Designing a minibinder for an archaeal exosome protein

The site on this exosome protein from a Thorarchaeota archaeon poses a problem of mixed chemistry. Arginines and tyrosines lie across a sheet and its neighbouring loops, so a binder must accommodate charges and polar groups while covering aromatic rings. Every structure and outcome here is computed, and experiments might show something different.

Target sequence: MTAPLRETNMSYFARVEARAYSRATEIVERVNAAVLNVFPEELRSKVQMTSTRTEGYNQIPIVVIAATTEDKPSSETTADYLLRTLSSTDRETLLSTIRQRLDDRCVLFIRLDKQAAYLGRLQLATESDVISIQLHIRQYPRCIQEKAITFIQERLAAAEG

Starting binder: QKKIKIKSLDDLDNFLLMVGASGGAAPKNVDVDSLEEFVKKYNLKNSFMAKDIKDTIKKLKKQ

In silico complex, binder last:
Amino acid sequence: MTAPLRETNMSYFARVEARAYSRATEIVERVNAAVLNVFPEELRSKVQMTSTRTEGYNQIPIVVIAATTEDKPSSETTADYLLRTLSSTDRETLLSTIRQRLDDRCVLFIRLDKQAAYLGRLQLATESDVISIQLHIRQYPRCIQEKAITFIQERLAAAEG
Amino acid sequence: QKKIKIKSLDDLDNFLLMVGASGGAAPKNVDVDSLEEFVKKYNLKNSFMAKDIKDTIKKLKKQ
Repeated sequence: MTAPLRETNMSYFARVEARAYSRATEIVERVNAAVLNVFPEELRSKVQMTSTRTEGYNQIPIVVIAATTEDKPSSETTADYLLRTLSSTDRETLLSTIRQRLDDRCVLFIRLDKQAAYLGRLQLATESDVISIQLHIRQYPRCIQEKAITFIQERLAAAEG
Repeated sequence: QKKIKIKSLDDLDNFLLMVGASGGAAPKNVDVDSLEEFVKKYNLKNSFMAKDIKDTIKKLKKQ
């Protein structure tokens, strides 16, 4: 007897987190804008933003900027927006590197080019000045890597069209 | 002073993000063995983080 796989293996994006660091010499408002561009325009006024002043490893003043969605509708909309807005080349790069980006909690890690995001383009990073993205995938009863990979593959395919 | 240990992808991501924000400076209080062990476990030396990992380990071993 087999239970429907869809009911026992449902996966969804439960949380999206975006983080970037701003050096003291950067215009913090521009970094805020870059981080917000990760989120669909209709959600930007509702995203929880935090700014925390701290010091880097050489006591350089920095600001940590974080933005999150924590509900299923917002998180699913944001994750699909991000995947859809990436170029086909970048989606193919994600597809071929899923295992390196997925942790044992089913959190998918993506790094975006911070300057490109400020300009309104979501592009995978090739350098170290990044916006770090975590897409948290919820599965019941627990994270199963192969199921999470399949879920990500399906969402990337849907983003193509 | 407590050593920074890398035990998860989240630890590594946070660490590398802070290194980048610090102009590439790497702290002296990092457990380099834990970093290298984690990189090996996740096969990350040819990954989306590969350049940052390589540069950071190089700096840490120079000290």

The binder lays its first helix across the sheet. Its Asp13 forms salt bridges with target Arg19 and Arg111, its Leu17 rests on target Tyr21, and its Phe15, Met18 and Ser22 gather around target Tyr57. Farther along, binder Phe48, Met49 and Asp52 also meet Arg111. Each variant is compared with the template, the best design so far, which begins as this sequence. All mutations are in the binder.

The first variant, with Leu9Ile, Asn14Ser, Tyr42Asn and Leu44Ile, is less likely to bind, by the model. Ile9 keeps the leucine's contacts and adds target Leu102, Ser14 still hydrogen-bonds to target Arg19, and Ile44 stays against target Gln100, which Asn42 grazes. These small differences do not explain the decline.

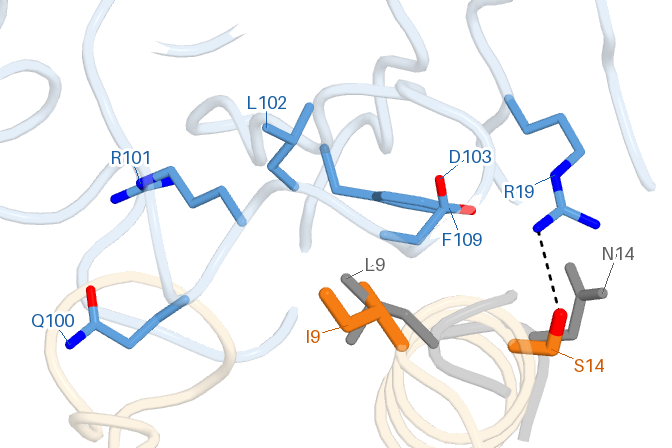
Leu9Ile and Asn14Ser near target Arg19, Arg101 and Phe109, with old side chains gray, new ones orange and target residues blue. Only one of the repeated predictions is pictured each time, with dashes for its possible hydrogen bonds; only those that persist from model to model count as bonds in the text.

Ala21Val with Asn46Gln is predicted to be harmful. Val21 adds target Arg23 to the alanine's contacts with Tyr21 and Ile62, while position 46 remains peripheral. Valine's branched side chain favors helices less than alanine does, which may offset the extra packing.

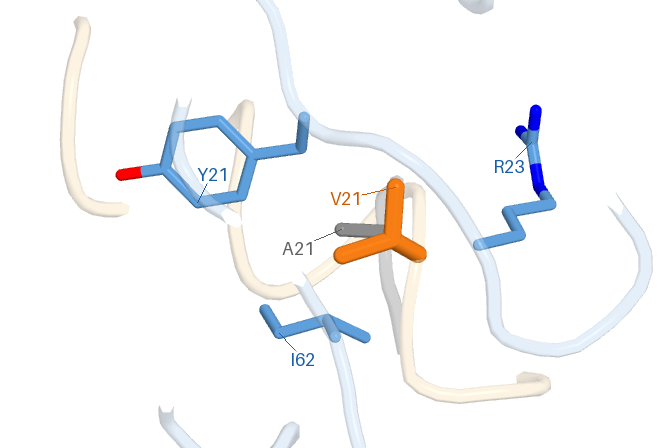
Ala21Val beside target Tyr21, Arg23 and Ile62.

With Leu16Trp and Asn46Leu, the modelled interface deteriorates sharply. Leu46 gains packing on target Gln100 and Arg101, but Trp16 only brushes target Ser128, and binder Met49 and Asp52 both lose Arg111. The bulky indole may disturb the binder's arrangement around that arginine.

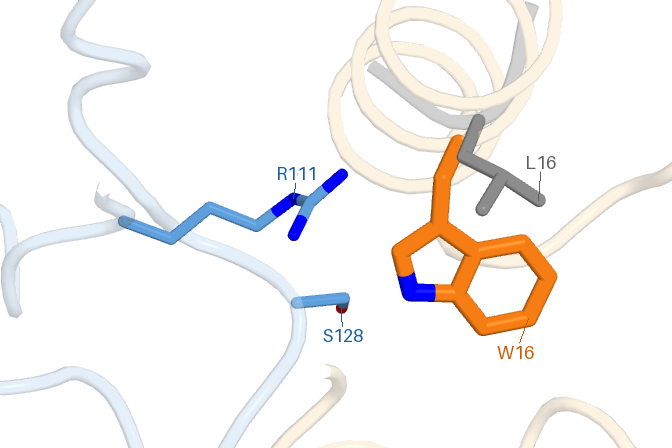
Leu16Trp with target Arg111 and Ser128.

Combining Leu17Val, Ser22Asn, Phe48Leu and Asp52Tyr makes the binder much less likely to bind, by the model. Val17 no longer reaches target Ser132, and Asn22 lacks the serine's hydrogen bond to the target Tyr57 backbone. Tyr52 gives up the salt bridge to Arg111, while Leu48 leaves target Arg101 and Arg111 for Leu124 and Thr126, indicating a shifted pose.

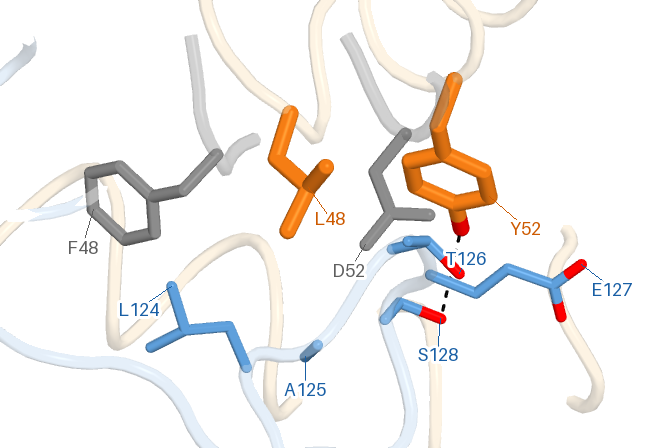
Phe48Leu and Asp52Tyr near target Leu124, Thr126 and Ser128, with the old binder laid onto the new pose.

Leu9Trp, Phe15Lys, Leu17Phe and Ser22Ala together are predicted to be very harmful. The model cannot place this binder reliably, so its new contacts are unknown. All the replaced residues touched the target, and crowding by the larger rings or loss of the serine hydroxyl could each contribute.

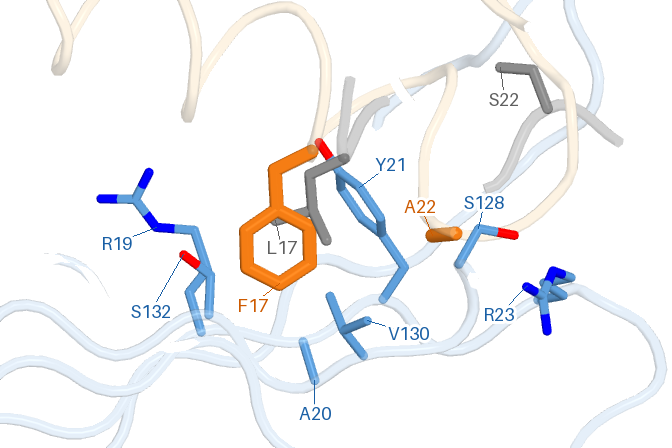
Leu17Phe and Ser22Ala with target Arg19, Tyr21 and Ser132.

The modelled interface also deteriorates severely with Asp13Asn, Pro27Ala, Tyr42Phe and Phe48Leu, again leaving no dependable pose. Asparagine resembles aspartate in shape but lacks the charge that paired with target Arg19 and Arg111. That is a plausible cause, although the proline packed on target Tyr57 and the phenylalanine at 48 on Arg101 and Arg111.

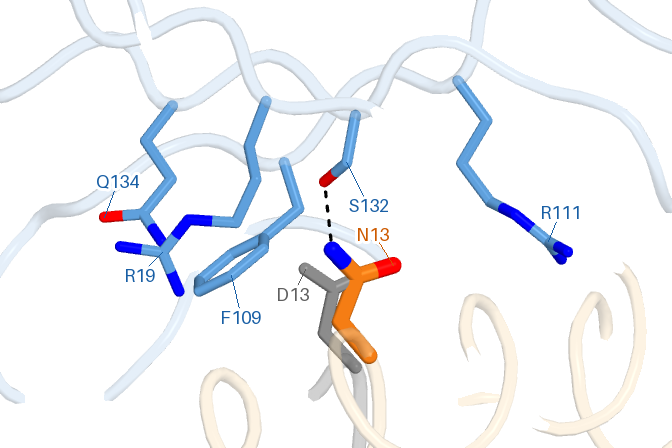
Asp13Asn among target Arg19, Arg111 and Ser132.

A variant carrying Asp13Leu and Pro27Tyr is far less likely to bind, by the model, and its placement is uncertain. Leucine can offer the target arginines neither charge nor hydrogen bonds. This suggests a need for the aspartate, but both variants that neutralize it also replace Pro27.

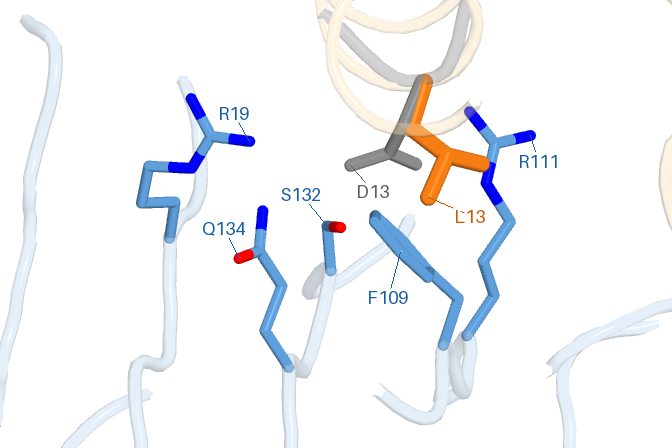
Asp13Leu near target Arg19 and Arg111, with the variant laid onto the earlier design's pose.

With Leu17Gln and Phe48Tyr, the modelled interface improves, and this variant becomes the template. Gln17 still packs on target Tyr21, but now hydrogen-bonds to the backbones of target Arg19 and Val130 and to the Arg19 side chain. An amide both donates and accepts hydrogen bonds, so it can satisfy polar groups that leucine cannot. Tyr48 adds target Gln100 to its packing and may share the credit.

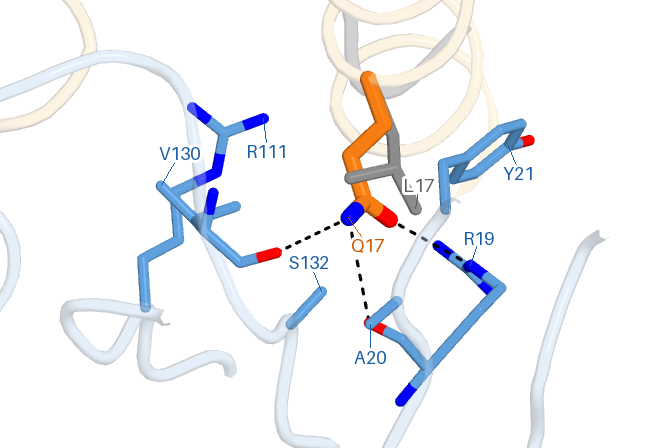
Leu17Gln among target Arg19, Tyr21 and Val130.

Phe15Met with Gln17His is predicted to be harmless but no advance, so the template stays. His17 keeps the hydrogen bond to the target Val130 backbone and loses those to Arg19, while adding packing on target Ala20 and Ser132. That packing may compensate. Met15 has little contact with target Tyr57, at no evident net cost.

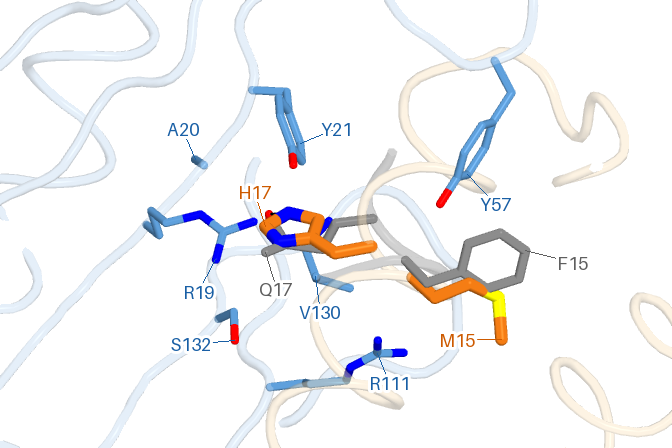
Gln17His and Phe15Met with target Tyr21, Tyr57 and Val130.

Asp10Phe, Asp13Glu, Phe15Trp and Gln17Glu are together predicted to be strongly harmful. Phe10 loses the aspartate's polar links to target Arg19 and Gln134. The longer Glu13 keeps the salt bridge to Arg111 but loses Arg19 and Ser132. Glu17 pairs with Arg19 instead, yet forfeits the backbone hydrogen bonds, and Trp15 gains a hydrogen bond to target Tyr57. Negative charge alone appears insufficient without the right geometry.

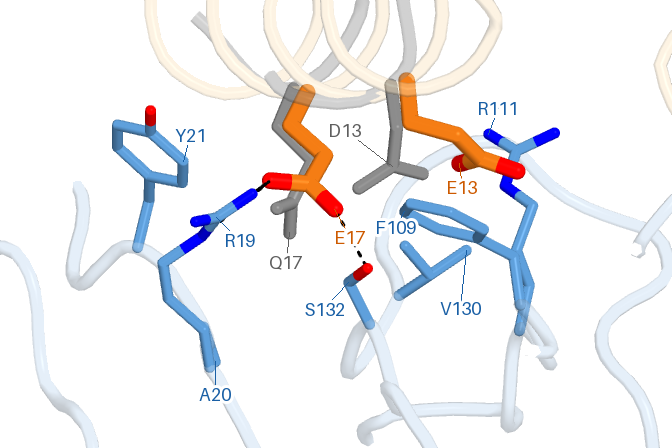
Gln17Glu and Asp13Glu with target Arg19, Arg111 and Ser132.

The variant with Asp10Arg, Met18Gln, Gly20Val and Asn43Gly is more likely to bind, by the model, and takes over as the template. Arg10 trades a salt bridge with target Arg19 for one with target Glu17, despite sitting near Arg19's like charge. Val20 packs on target Ser128, where glycine had no side chain to offer, and may steady the helix. Gln18 keeps target Tyr21 and Tyr57 but loses Ile62, and Gly43 loses a hydrogen bond to target Gln100. The separate contributions are unresolved.

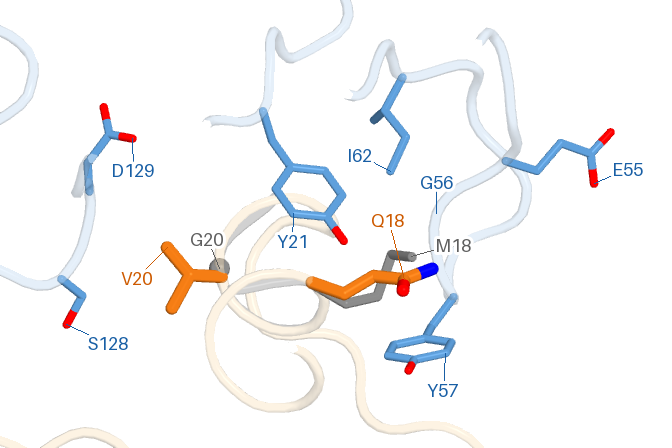
Met18Gln and Gly20Val near target Tyr21, Tyr57 and Ser128.

Under Gln17Asn, Ser22Met, Tyr48Trp and Lys51Leu, the modelled interface deteriorates greatly. The shorter Asn17 hydrogen-bonds to target Arg111 and Ser132 instead of the Arg19 and Val130 backbones. Met22 packs on target Tyr57 and Ile60 but loses the serine's hydrogen bonds. Trp48 remains well engaged and position 51 was marginal, so the lost bonds at 17 and 22 are the likelier causes.

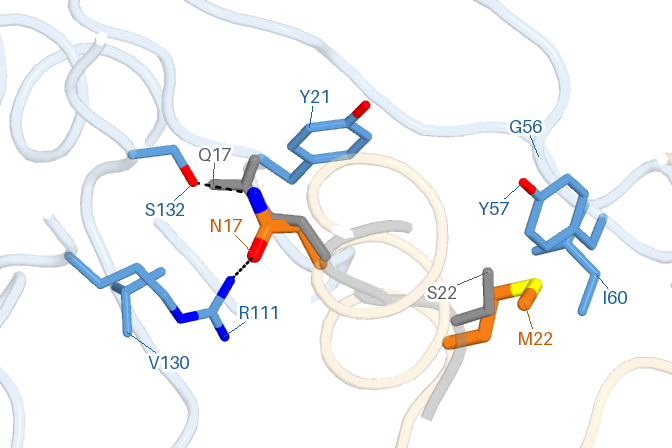
Gln17Asn and Ser22Met with target Tyr57, Arg111, Val130 and Ser132.

Phe15Leu with Ala25Asp leaves the modelled interface about as good as before, and neither is kept. Asp25 touches target Tyr57 and Asn58 just as alanine did. Leu15, like the earlier methionine, only skims Tyr57, suggesting that an aromatic ring here is dispensable.

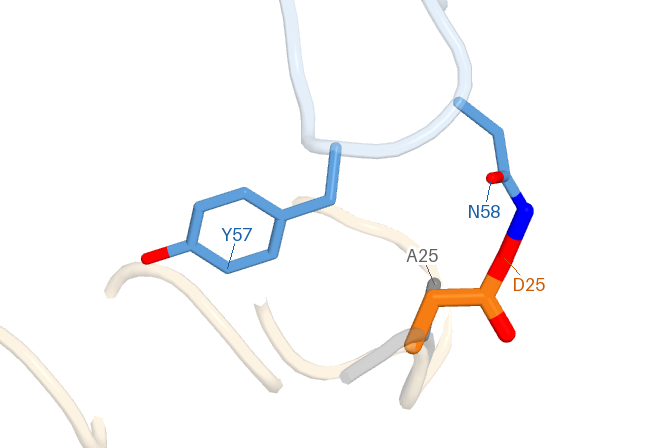
Ala25Asp beside target Tyr57 and Asn58.

Asn14Leu and Ala21Met are predicted to be harmless as a pair, without displacing the template. Leu14 gives up hydrogen bonds to target Arg19 and Tyr21 but still packs on Arg19. Met21 extends to target Arg23 and Asp129. Its tolerance suggests that size was not the trouble with valine at this position.

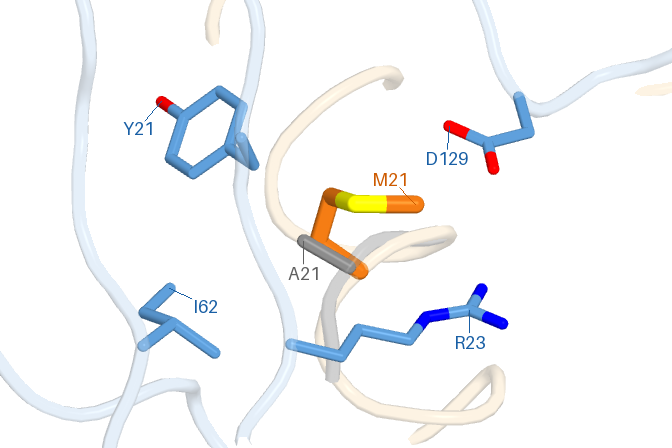
Ala21Met with target Tyr21, Arg23 and Asp129.

With Phe15His and Val20Leu, the binder is less likely to bind, by the model. His15 adds a hydrogen bond to target Tyr57, and Leu20 packs on target Asp129 in place of Ser128. Meanwhile binder Asp13 loses its salt bridge and backbone hydrogen bond to Arg111. A small displacement of the helix may be responsible.

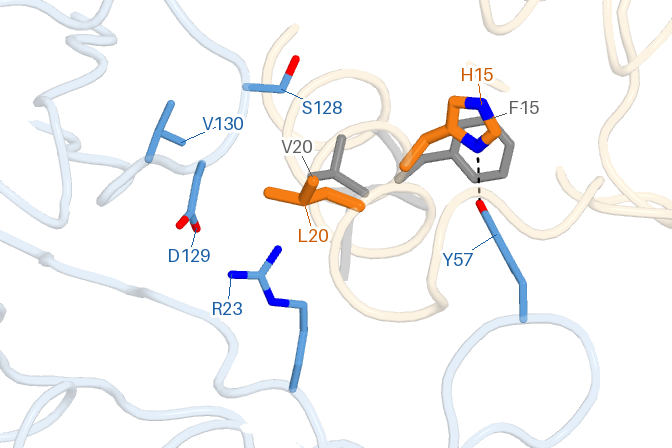
Val20Leu and Phe15His near target Tyr57, Ser128 and Asp129.

Asn14Met with Tyr42Lys is predicted to be helpful, and both mutations enter the template. Met14 packs on target Arg19 without the asparagine's hydrogen bonds, much as leucine did. Where Tyr42 made no lasting contact, Lys42 hydrogen-bonds to the backbones of target Arg99 and Leu102, whose carbonyls suit its positive amine. Lysine is the likelier source of the gain, though it is not tested alone.

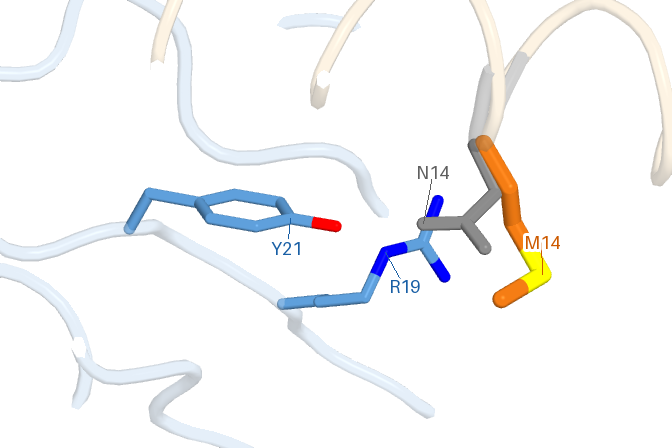
Asn14Met beside target Arg19 and Tyr21.

This last template is the best design overall, carrying Asp10Arg, Asn14Met, Leu17Gln, Met18Gln, Gly20Val, Tyr42Lys, Asn43Gly and Phe48Tyr. By the model, it is far more likely to bind than the starting design, and its interface is predicted with confidence.

Final binder: QKKIKIKSLRDLDMFLQQVVASGGAAPKNVDVDSLEEFVKKKGLKNSYMAKDIKDTIKKLKKQ

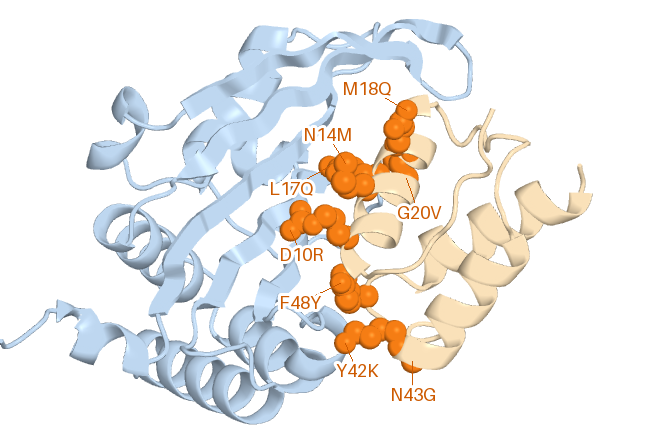
The final complex, with the target pale blue, the binder pale orange and side chains that differ from the start as orange spheres.

The predictions favor precisely placed polar groups on the binder's first helix, though mutations always come in groups and individual roles are inferred. Position 13 suits an aspartate bridging target Arg19 and Arg111. Position 17 suits a side chain that reaches the target Val130 backbone, such as glutamine, with histidine tolerated. Position 22 suits a small serine that hydrogen-bonds to the target Tyr57 backbone. Around these, the model favors binder Arg10 facing target Glu17, Val20 against target Ser128, Lys42 at the backbone of target Arg99 and Leu102, and Tyr48 and Asp52 against target Arg111. Binder positions 14, 15, 21 and 25 allow some substitution. The predictions argue against neutralizing or lengthening Asp13, shortening the side chain at 17, replacing Ser22, putting tryptophan at 16, or gaining peripheral packing at the expense of contact with target Arg111.